Researcher: The site on this lipocalin, from the tick genus Rhipicephalus, sets a mixed problem. Greasy strand residues sit beside amides that want hydrogen bonds, and a charged arginine stands in a nearby loop. One small binder of 75 residues has to satisfy all of them.

Target lipocalin: MHHCLTAVLLLVGCAFAQVAESNQLFDALNTNETIWVLRRSFERNTTCVSNKMVFLNKTDYQFNHTFINGTSWQLQNLYARLGVNGSKPYMNVSSQQGTTGIKYTLEFWNDTVKCGVLSFWMQAQNKCEMHAWESHINTTSTECEKKYNETCKGQSYAVYSSSCMKDAEKSN
Starting binder: QYKNVNGNQPTMPELIKLADLEEQIKELEEQANGEFAEELKELKEEIEKVYKGEKKDIEKIKKKLKKLKRKRRRR

Backbone model:
């Protein structure tokens, strides 16, 4: 039962949940700034899409997902489980912890310019979004643009515009 | 309801449900080898209406798909 030979070391090994490996997605999410969706590879009538952290650790992300849907401002509290598949970090975004979600894969992140490209599968197609921290939304990044175009085959629909800040201030 | 404007676009929770249903439909198509082709086509069309904001009742689509899965198992 409690033969504790070198078991102290082994017990930790047996129960030790490995914290996520080097995970650029954790770094990308680790901000109190609003994260804006700048562009997407598919057309939708939602605009001014953003995420704001409620909680983050190495495996779990909870955030307020905010957007204009047509003419009305909407907010949803969402959850994501972080992970790594091979060399690419991902988050499984769901409406409740432990439920079915959509897997968002981080295709590229530049920690200096705070922008990145995420991909996911929807409507039997690979879809892309470019995200940026609010403090960097007006900074053009050649590297992020290049990666977006490579990943998303040049398809681009603007999601953010300067009016998004004005509209956010008017919403309660 | 009658609202068929930008305000009826699916929310993120609804998109998550739709993605799950599309995957289930794909799986059934592969397993059924054409058996429920017309019914699955109708479900795909209903899903596209939800994406467009023309339809809101995702649970009805889910129930129809469940019935098709049960019919396949009984055979």
């Amino acid at each position: 039962m409690h033969h504790c030979l070198t078991a102290v070391l082994l017990l930790v090994g047996c129960a030790f949940a490995q914290v996520a490996e080097s995970n650029q997605l954790f770094d990308a999410l680790n901000t109190n700034e609003t994260i804006w969706v700048l562009r997407r590879s598919f057309e939708r009538n939602t605009t001014c899409v953003s995420n704001k952290m409620v909680f983050l650790n190495k495996t779990d992300y909870q955030f307020n997902h905010t957007f204009i849907n047509g003419t009305s401002w909407q907010l949803q509290n969402l959850y994501a489980r972080l992970g790594v598949n091979g060399s690419k970090p991902y988050m499984n975004v769901s409406s409740q912890q432990g439920t079915t979600g959509i897997k968002y894969t981080l295709e590229f992140w530049n920690d200096t310019v705070k922008c990145g490209v995420l991909s996911f599968w929807m409507q039997a197609q690979n879809k892309c979004e470019m995200h940026a921290w609010e403090s960097h939304i007006n900074t053009t990044s050649t590297e992020c643009e290049k990666k977006y175009n490579e990943t998303c085959k040049g398809q681009s629909y603007a999601v953010y515009s300067s009016s998004c800040m004005k509209d956010a201030e008017k919403s309660n | 309801q009658y609202k068929n404007v930008n305000g009826n676009q699916p929310t993120m929770p609804e998109l998550i449900k739709l993605a799950d249903l599309e995957e289930q439909i794909k799986e059934l198509e592969e397993q059924a080898n054409g058996e429920f082709a017309e019914e699955l086509k109708e479900l795909k069309e209903e899903i596209e209406k939800v994406y467009k904001g023309e339809k809101k009742d995702i649970e009805k689509i889910k129930k129809k798909l469940k019935k098709l899965k049960r019919k396949r198992r009984r055979r």

How does the starting design sit?

Modeller: Its N-terminal loop meets target loop residues Arg44, Asn45 and Gly70. Helix 1 lies along the strands, with Met12, Pro13, Leu15 and Ile16 facing target residues such as Gln76, Leu78, Ile102 and Met122. From helix 2, Tyr51 reaches target Met122 and Gln123. All of this, poses and binding verdicts alike, is predicted by computation; none of it is measured. I call the best design so far the template.

Researcher: Take aspartate 20 to glutamate with glutamate 48 to serine. Asp20 sits against target Thr100, and Glu48 grazes target Gln123. Does this variant bind more tightly than the template?

Modeller: No, less tightly, by prediction, so the template stands. The model no longer places the binder with confidence, so neither new residue has contacts to read. Nothing here explains the drop, since Glu20 even keeps the charge.

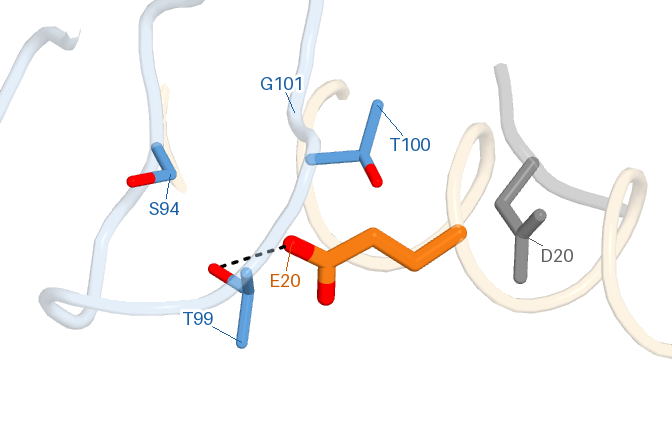
Aspartate 20 to glutamate, near target Ser94, Thr99, Thr100 and Gly101; in all close-ups the old side chain is gray, the new one orange and the target blue. The close-ups each come from a single predicted structure, whose polar contacts are dashed; only those that persist from model to model count as bonds in the text.

Researcher: Give me a call on isoleucine 16 to glutamate, glutamate 22 to asparagine and glutamate 48 to aspartate. Ile16 packs against target Ser94, Gly101 and Ile102; the two glutamates only graze target Gln123.

Modeller: Cut; predicted binding worsens, and the template is unchanged. No reliable pose survives. A likely factor is Glu16, which brings a charge to a spot where a greasy side chain had met target Ile102.

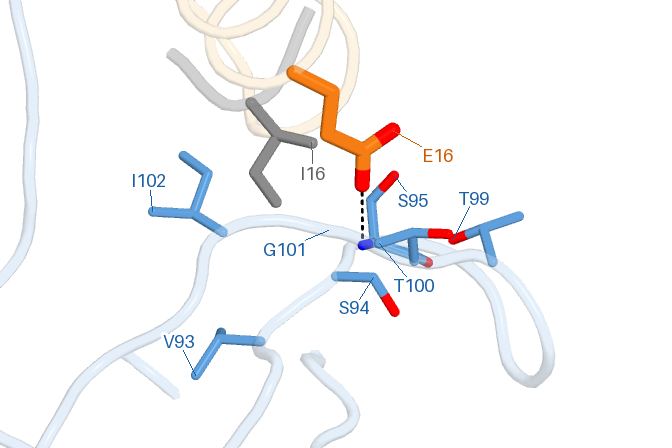
Isoleucine 16 to glutamate, with target Val93, Ser94, Gly101 and Ile102 among the residues drawn.

Researcher: I'd welcome your opinion on glycine 7 to aspartate, leucine 15 to asparagine and glutamate 48 to lysine. Gly7 lightly touches target Asn69, Leu15 packs on target Met122, and Glu48 brushes target Gln123. Does the affinity go up or down?

Modeller: Down, by prediction, and the template stays. The interface can't be modelled with confidence. Asn15 probably hurts, because a polar amide is a poor partner for target Met122, but three mutations share the result.

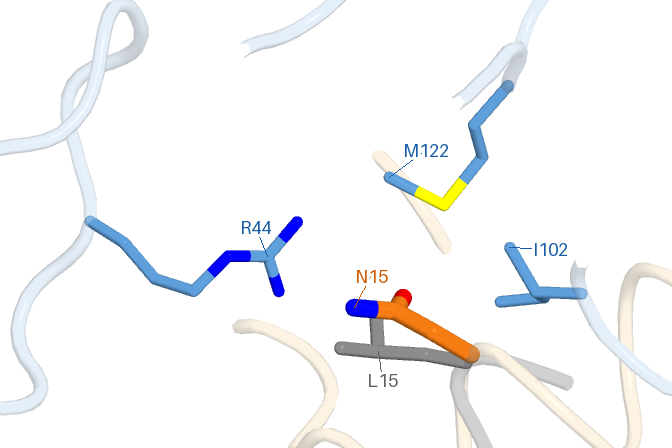
Leucine 15 to asparagine, beside target Arg44, Ile102 and Met122.

Researcher: Next, threonine 11 to phenylalanine with proline 13 to phenylalanine. Thr11 makes slight contact with target Gln74 and Gln76; Pro13 packs on target Gln76, Leu78 and Ser95. Is this tighter than the template?

Modeller: No, less tight in the predictions, so the template holds. The model finds no dependable placement for either ring. Two large aromatics may be too bulky where smaller side chains sat.

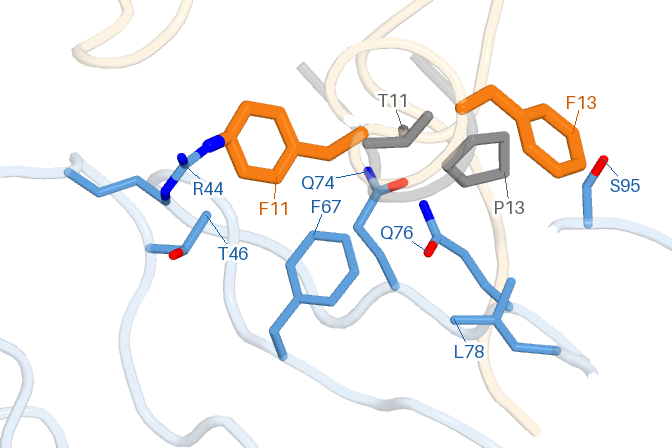
Threonine 11 and proline 13, both to phenylalanine, near target Phe67, Gln74, Gln76 and Leu78.

Researcher: Keep, cut or indifferent: glycine 7 to asparagine, glutamine 9 to threonine and aspartate 20 to glutamine? In the template, Gly7 brushes target Asn69, Gln9 packs on target Asn45, and Asp20 on target Thr100.

Modeller: Indifferent; predicted binding is about flat, and the template is kept as it was. Asn7 now hydrogen-bonds to target Asn69, Thr9 packs on target Arg44, and the Gln20 side chain hydrogen-bonds to the backbone of target Thr100. These polar swaps seem to trade one set of modest contacts for another.

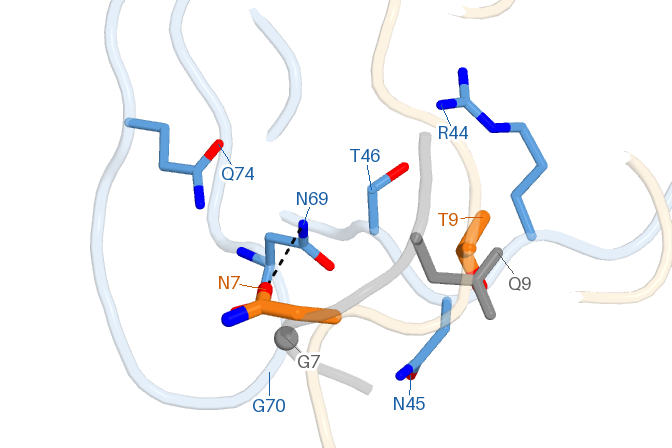
Glutamine 9 to threonine and glycine 7 to asparagine, near target Arg44, Asn45 and Asn69.

Researcher: Which way does affinity move with glutamine 9 to arginine, methionine 12 to tyrosine and glutamate 48 to leucine? Gln9 packs on target Asn45. Met12 packs on target Leu78 and Tyr104, while its backbone hydrogen-bonds to target Gln76. Glu48 just reaches target Gln123.

Modeller: Down, by prediction; the template remains. The pose is too uncertain to assign new contacts. Tyr12 may be too bulky and rigid for the place a flexible methionine filled, though the other two mutations could share the blame.

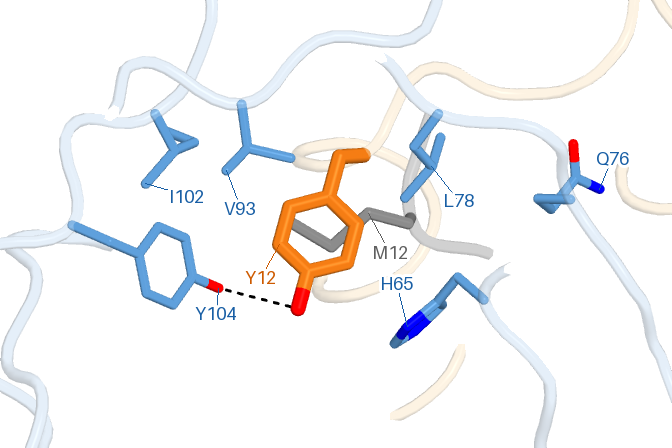
Methionine 12 to tyrosine, with target Gln76, Leu78, Ile102 and Tyr104 among the residues drawn.

Researcher: Does the variant with proline 13 to methionine, leucine 15 to tyrosine and tyrosine 51 to lysine bind more tightly? Pro13 covers target Gln76, Leu78 and Ser95; Leu15 packs on target Met122; Tyr51 packs on target Met122 and Gln123.

Modeller: No, the prediction is weaker, and the template carries on. Confidence in the complex is lost. Two neighbours of target Met122 change at once, so their fit there may be disturbed, but the variant can't say which mutation matters.

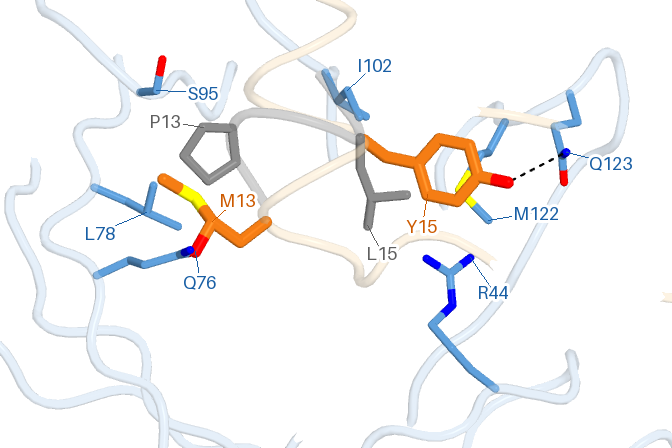
Leucine 15 to tyrosine and proline 13 to methionine, near target Gln76, Leu78, Ile102 and Met122.

Researcher: Your call on aspartate 20 to serine, glutamate 22 to threonine and, again, tyrosine 51 to lysine? Asp20 packs on target Thr100, Glu22 grazes target Gln123, and Tyr51 packs on target Met122 and Gln123.

Modeller: Keep; predicted binding improves, and this variant becomes the template. Yet contacts thin out where the mutations fall: Ser20 only skims target Thr100, Thr22 touches nothing steadily, and Lys51 keeps target Gln123 alone. Elsewhere, the Gly7 backbone now hydrogen-bonds to target Asn45 and Thr11 packs on target Phe67, while Ala19 loses target Ile102. The local contacts don't explain the gain.

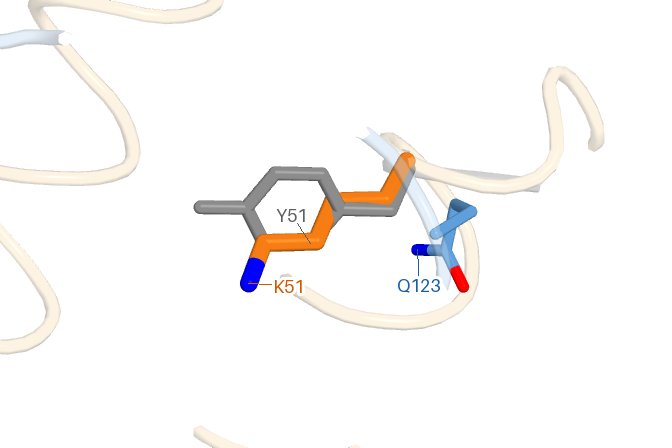
Tyrosine 51 to lysine beside target Gln123, with the old binder laid onto the new pose.

Researcher: On that new template, does affinity go up or down with glycine 7 to leucine, threonine 11 to phenylalanine and glutamate 48 to glutamine? Gly7 bonds through its backbone to target Asn45, Thr11 packs on target Thr46 and Phe67, and Glu48 has no steady contact.

Modeller: Down, and by a large margin in the predictions. The template stays, and the modelled pose is unreliable. Added bulk in the loop, from Leu7, Phe11 or both, is a plausible cause.

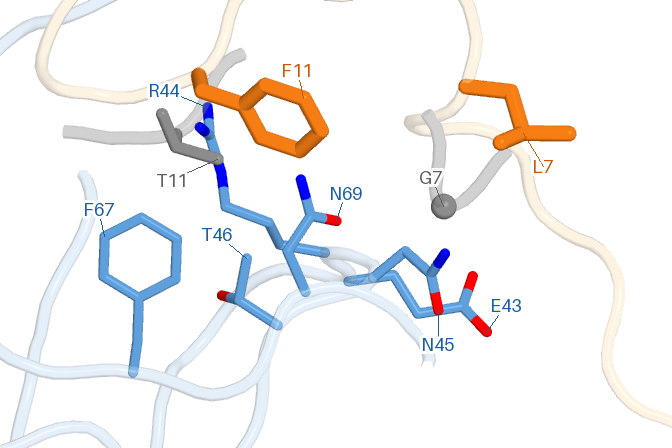
Threonine 11 to phenylalanine and glycine 7 to leucine, near target Asn45, Thr46 and Phe67.

Researcher: Is proline 13 to tryptophan, with leucine 15 to methionine and serine 20 to aspartate, tighter than the template? Pro13 now packs on target His65, Phe67 and Gln76; Leu15 on target Ile102, Phe120 and Met122; Ser20 barely meets target Thr100.

Modeller: No, far less tight by prediction, so the template is retained. No trustworthy contacts remain. Trp13 is much larger than proline and may not fit, but the variant doesn't isolate it.

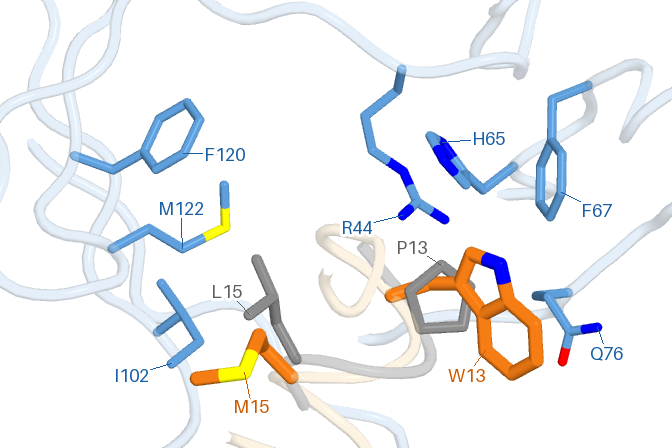
Proline 13 to tryptophan and leucine 15 to methionine, near target His65, Phe67, Gln76 and Met122.

Researcher: Keep or cut isoleucine 16 to leucine, glutamate 23 to leucine and lysine 52 to methionine? Ile16 packs on target Leu78, Val93 and Ser94, Glu23 on target Thr100, and Lys52 grazes target Gln123.

Modeller: Cut; predicted binding worsens greatly, and the template is untouched. The pose can't be trusted. Leucine is as greasy as isoleucine, so if position 16 contributes, shape is the likelier issue; losing two charged residues may matter as well.

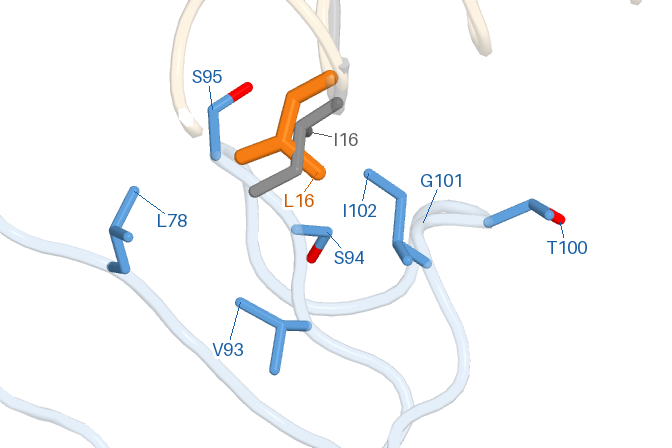
Isoleucine 16 to leucine, near target Leu78, Val93, Ser94 and Ile102.

Researcher: What about asparagine 4 to glutamine with isoleucine 16 to tyrosine? Asn4 has no steady contact, while Ile16 packs on target Leu78, Val93 and Ser94. Up or down?

Modeller: Down a long way, by prediction; the template is still the one to beat. The model again gives no firm placement. Suspicion falls on Tyr16, whose larger, partly polar side chain replaces a compact greasy one, since Asn4 was touching nothing.

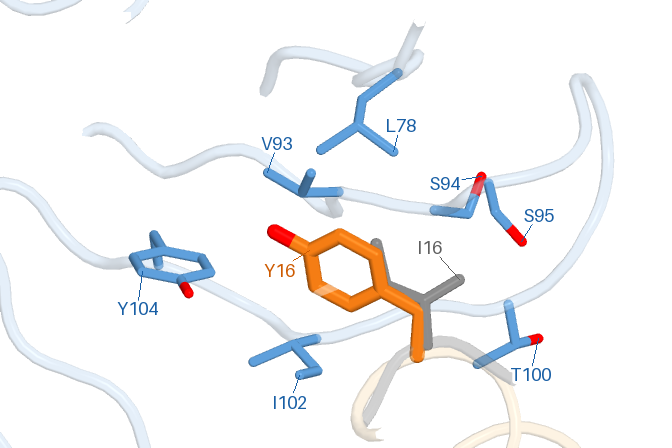
Isoleucine 16 to tyrosine, near target Leu78, Val93, Ile102 and Tyr104.

Researcher: Now proline 13 to lysine, with lysine 51 back to tyrosine. Pro13 packs on target His65, Phe67 and Gln76, and Lys51 on target Gln123. Does this variant bind more tightly?

Modeller: Yes, far more tightly in the predictions, and it becomes the template. The whole pose shifts. The Lys13 backbone hydrogen-bonds to target Gln76, and its side chain packs on target Gln76, Leu78 and Ser95. Tyr51 packs on target Met122 and Gln123. Thr11 and the Met12 backbone also bond to target Gln76, and Gln9 packs on target Asn45, though Gly7 loses its bonds to target Asn45. Lysine's long carbon chain can cover greasy surface while its charge stays in water, which may help, but the two mutations aren't separated.

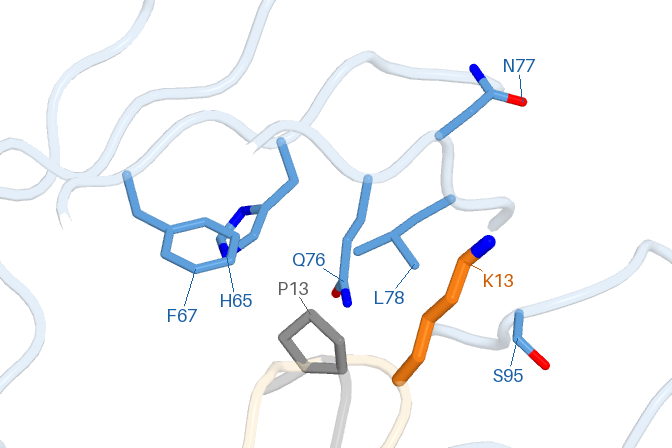
Proline 13 to lysine, near target His65, Phe67, Gln76 and Leu78.

Researcher: Give me a call on glutamine 9 to aspartate, threonine 22 back to glutamate and glutamate 23 to arginine. Gln9 packs on target Asn45; the other two hold nothing steadily.

Modeller: Keep; predicted binding improves, and this is the new template. Asp9 forms a salt bridge with target Arg44, its side chain bonds to the backbone of target Asn45, and its own backbone bonds to target Asn69, as does Gly7's. The Arg23 side chain hydrogen-bonds to the backbone of target Gly101, and Glu22 merely grazes target Gln123. Opposite charges at Asp9 and target Arg44 offer a likely reason, with Arg23 perhaps contributing.

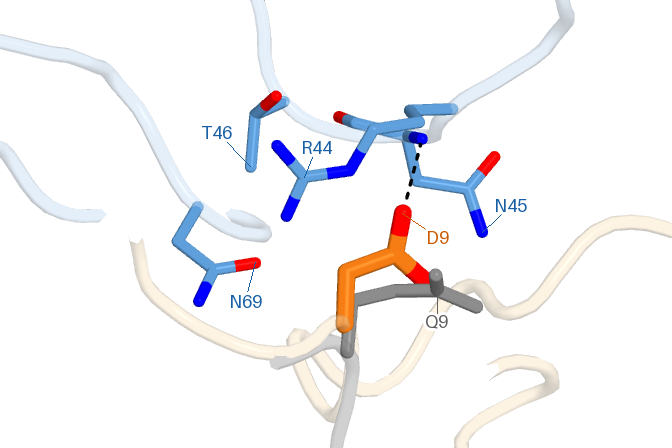
Glutamine 9 to aspartate, near target Arg44, Asn45, Thr46 and Asn69.

Researcher: Does affinity rise or fall with aspartate 9 to arginine, lysine 13 to tyrosine and isoleucine 16 to phenylalanine? Asp9 holds target Arg44, Asn45 and Asn69; Lys13 covers target Gln76, Leu78 and Ser95; Ile16 packs on target Ser94 and Ile102.

Modeller: It falls, very far by prediction, and the template stands. The pose is no longer dependable. Arg9 would put like charge near target Arg44, a probable penalty, but three contact positions change together.

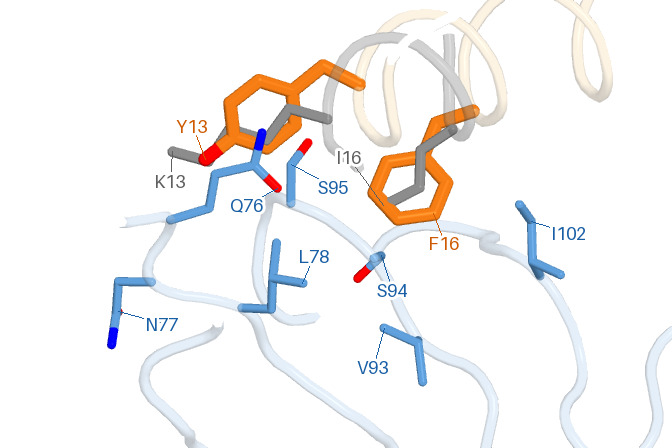
Isoleucine 16 to phenylalanine and lysine 13 to tyrosine, near target Gln76, Leu78, Ser94 and Ile102.

Researcher: Is a gentler set tighter: aspartate 9 to asparagine, isoleucine 16 to leucine and glutamate 48 to asparagine? Asp9 and Ile16 have the contacts just described, and Glu48 now hydrogen-bonds to target Gln123.

Modeller: No, less tight, by prediction; the template is kept. Asn9 still packs on target Asn45 but has no salt bridge, and the backbone bonds from positions 7 and 9 to target Asn69 disappear. Leu16 actually touches more, adding target Ser95 and Gly101, while Asn48 only grazes target Gln123. The missing charge at position 9 is a reasonable suspect.

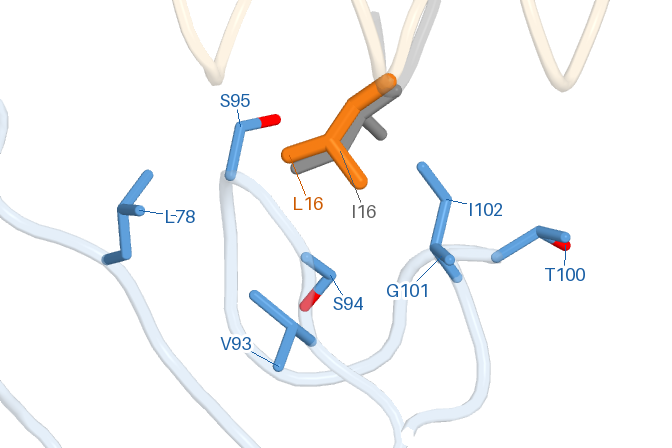
Isoleucine 16 to leucine, near target Ser94, Ser95, Gly101 and Ile102.

Researcher: Keep, cut or indifferent: serine 20 to leucine with asparagine 33 to glycine? Neither old residue has a steady target contact.

Modeller: Indifferent; predicted binding is roughly flat, and the template doesn't change. Leu20 packs on target Thr100, and Gly33 touches nothing. One extra contact with a small, partly polar residue may be worth little.

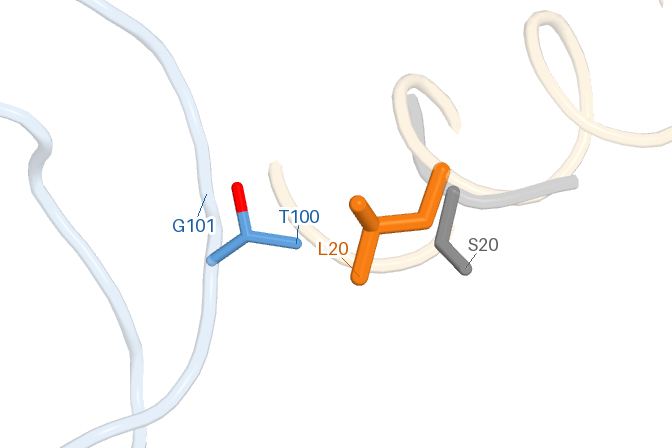
Serine 20 to leucine, beside target Thr100 and Gly101.

Researcher: And aspartate 9 to glutamine, glutamate 48 to lysine and tyrosine 51 to lysine? Asp9 bridges to target Arg44 and bonds at target Asn45 and Asn69, Glu48 bonds to target Gln123, and Tyr51 packs on target Met122 and Gln123. Up or down?

Modeller: Down, far down in the predictions, so the template survives. Gln9 keeps target Asn45 but not the salt bridge, Lys48 only brushes target Gln123, and Lys51 loses target Met122. Arg23 gains target Thr100, which evidently doesn't compensate. Losing the negative charge facing target Arg44 probably contributes, alongside the changes on helix 2.

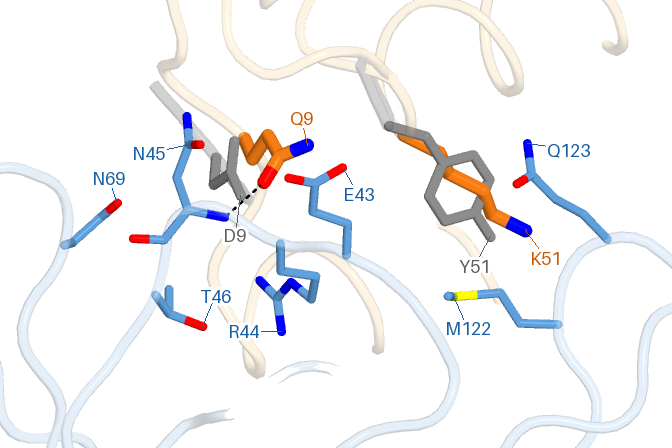
Aspartate 9 to glutamine and tyrosine 51 to lysine, near target Arg44, Asn45, Met122 and Gln123.

Researcher: Which design is the overall best, then?

Modeller: The template carrying Asp9, Lys13, Ser20 and Arg23. It is predicted to bind far better than the start, with a confident modelled interface. Positions 22 and 51 are back to their original glutamate and tyrosine.

Final binder: QYKNVNGNDPTMKELIKLASLERQIKELEEQANGEFAEELKELKEEIEKVYKGEKKDIEKIKKKLKKLKRKRRRR

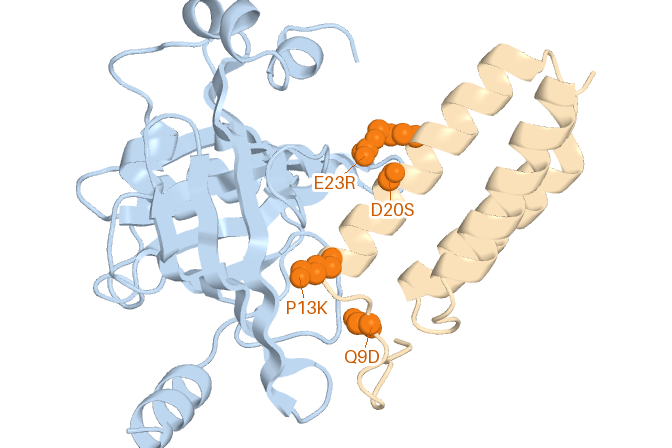
The whole final complex, target pale blue and binder pale orange, with Asp9, Lys13, Ser20 and Arg23 as orange spheres.

Researcher: What does this target want from a binder?

Modeller: The predictions favor a negative, short side chain at position 9, facing target Arg44. Aspartate does best there; asparagine, glutamine and arginine all appear in weaker variants, though never alone. Position 13 favors lysine over proline, and every variant with phenylalanine, methionine, tryptophan or tyrosine there loses.

Along helix 1, keep Met12, Leu15 and Ile16 against the greasy strand residues. At 16, glutamate, leucine, tyrosine and phenylalanine all come with losses, so avoid charge and don't assume another greasy residue will substitute. In the loop, keep Gly7 and Thr11 small: leucine at 7 and phenylalanine at 11 appear only in losing variants.

On helix 2, Tyr51 suits target Met122 and Gln123 in the final pose, although lysine was tolerated in one improved variant. Glu48 is worth keeping for target Gln123; none of its replacements comes with a gain. Arg23 offers a useful bond to target Gly101, but its share of the benefit is unproven. Position 20 looks forgiving, since glutamine and leucine there leave predicted binding flat. Most of these mutations were tried in company, so single changes would be the way to test each lesson.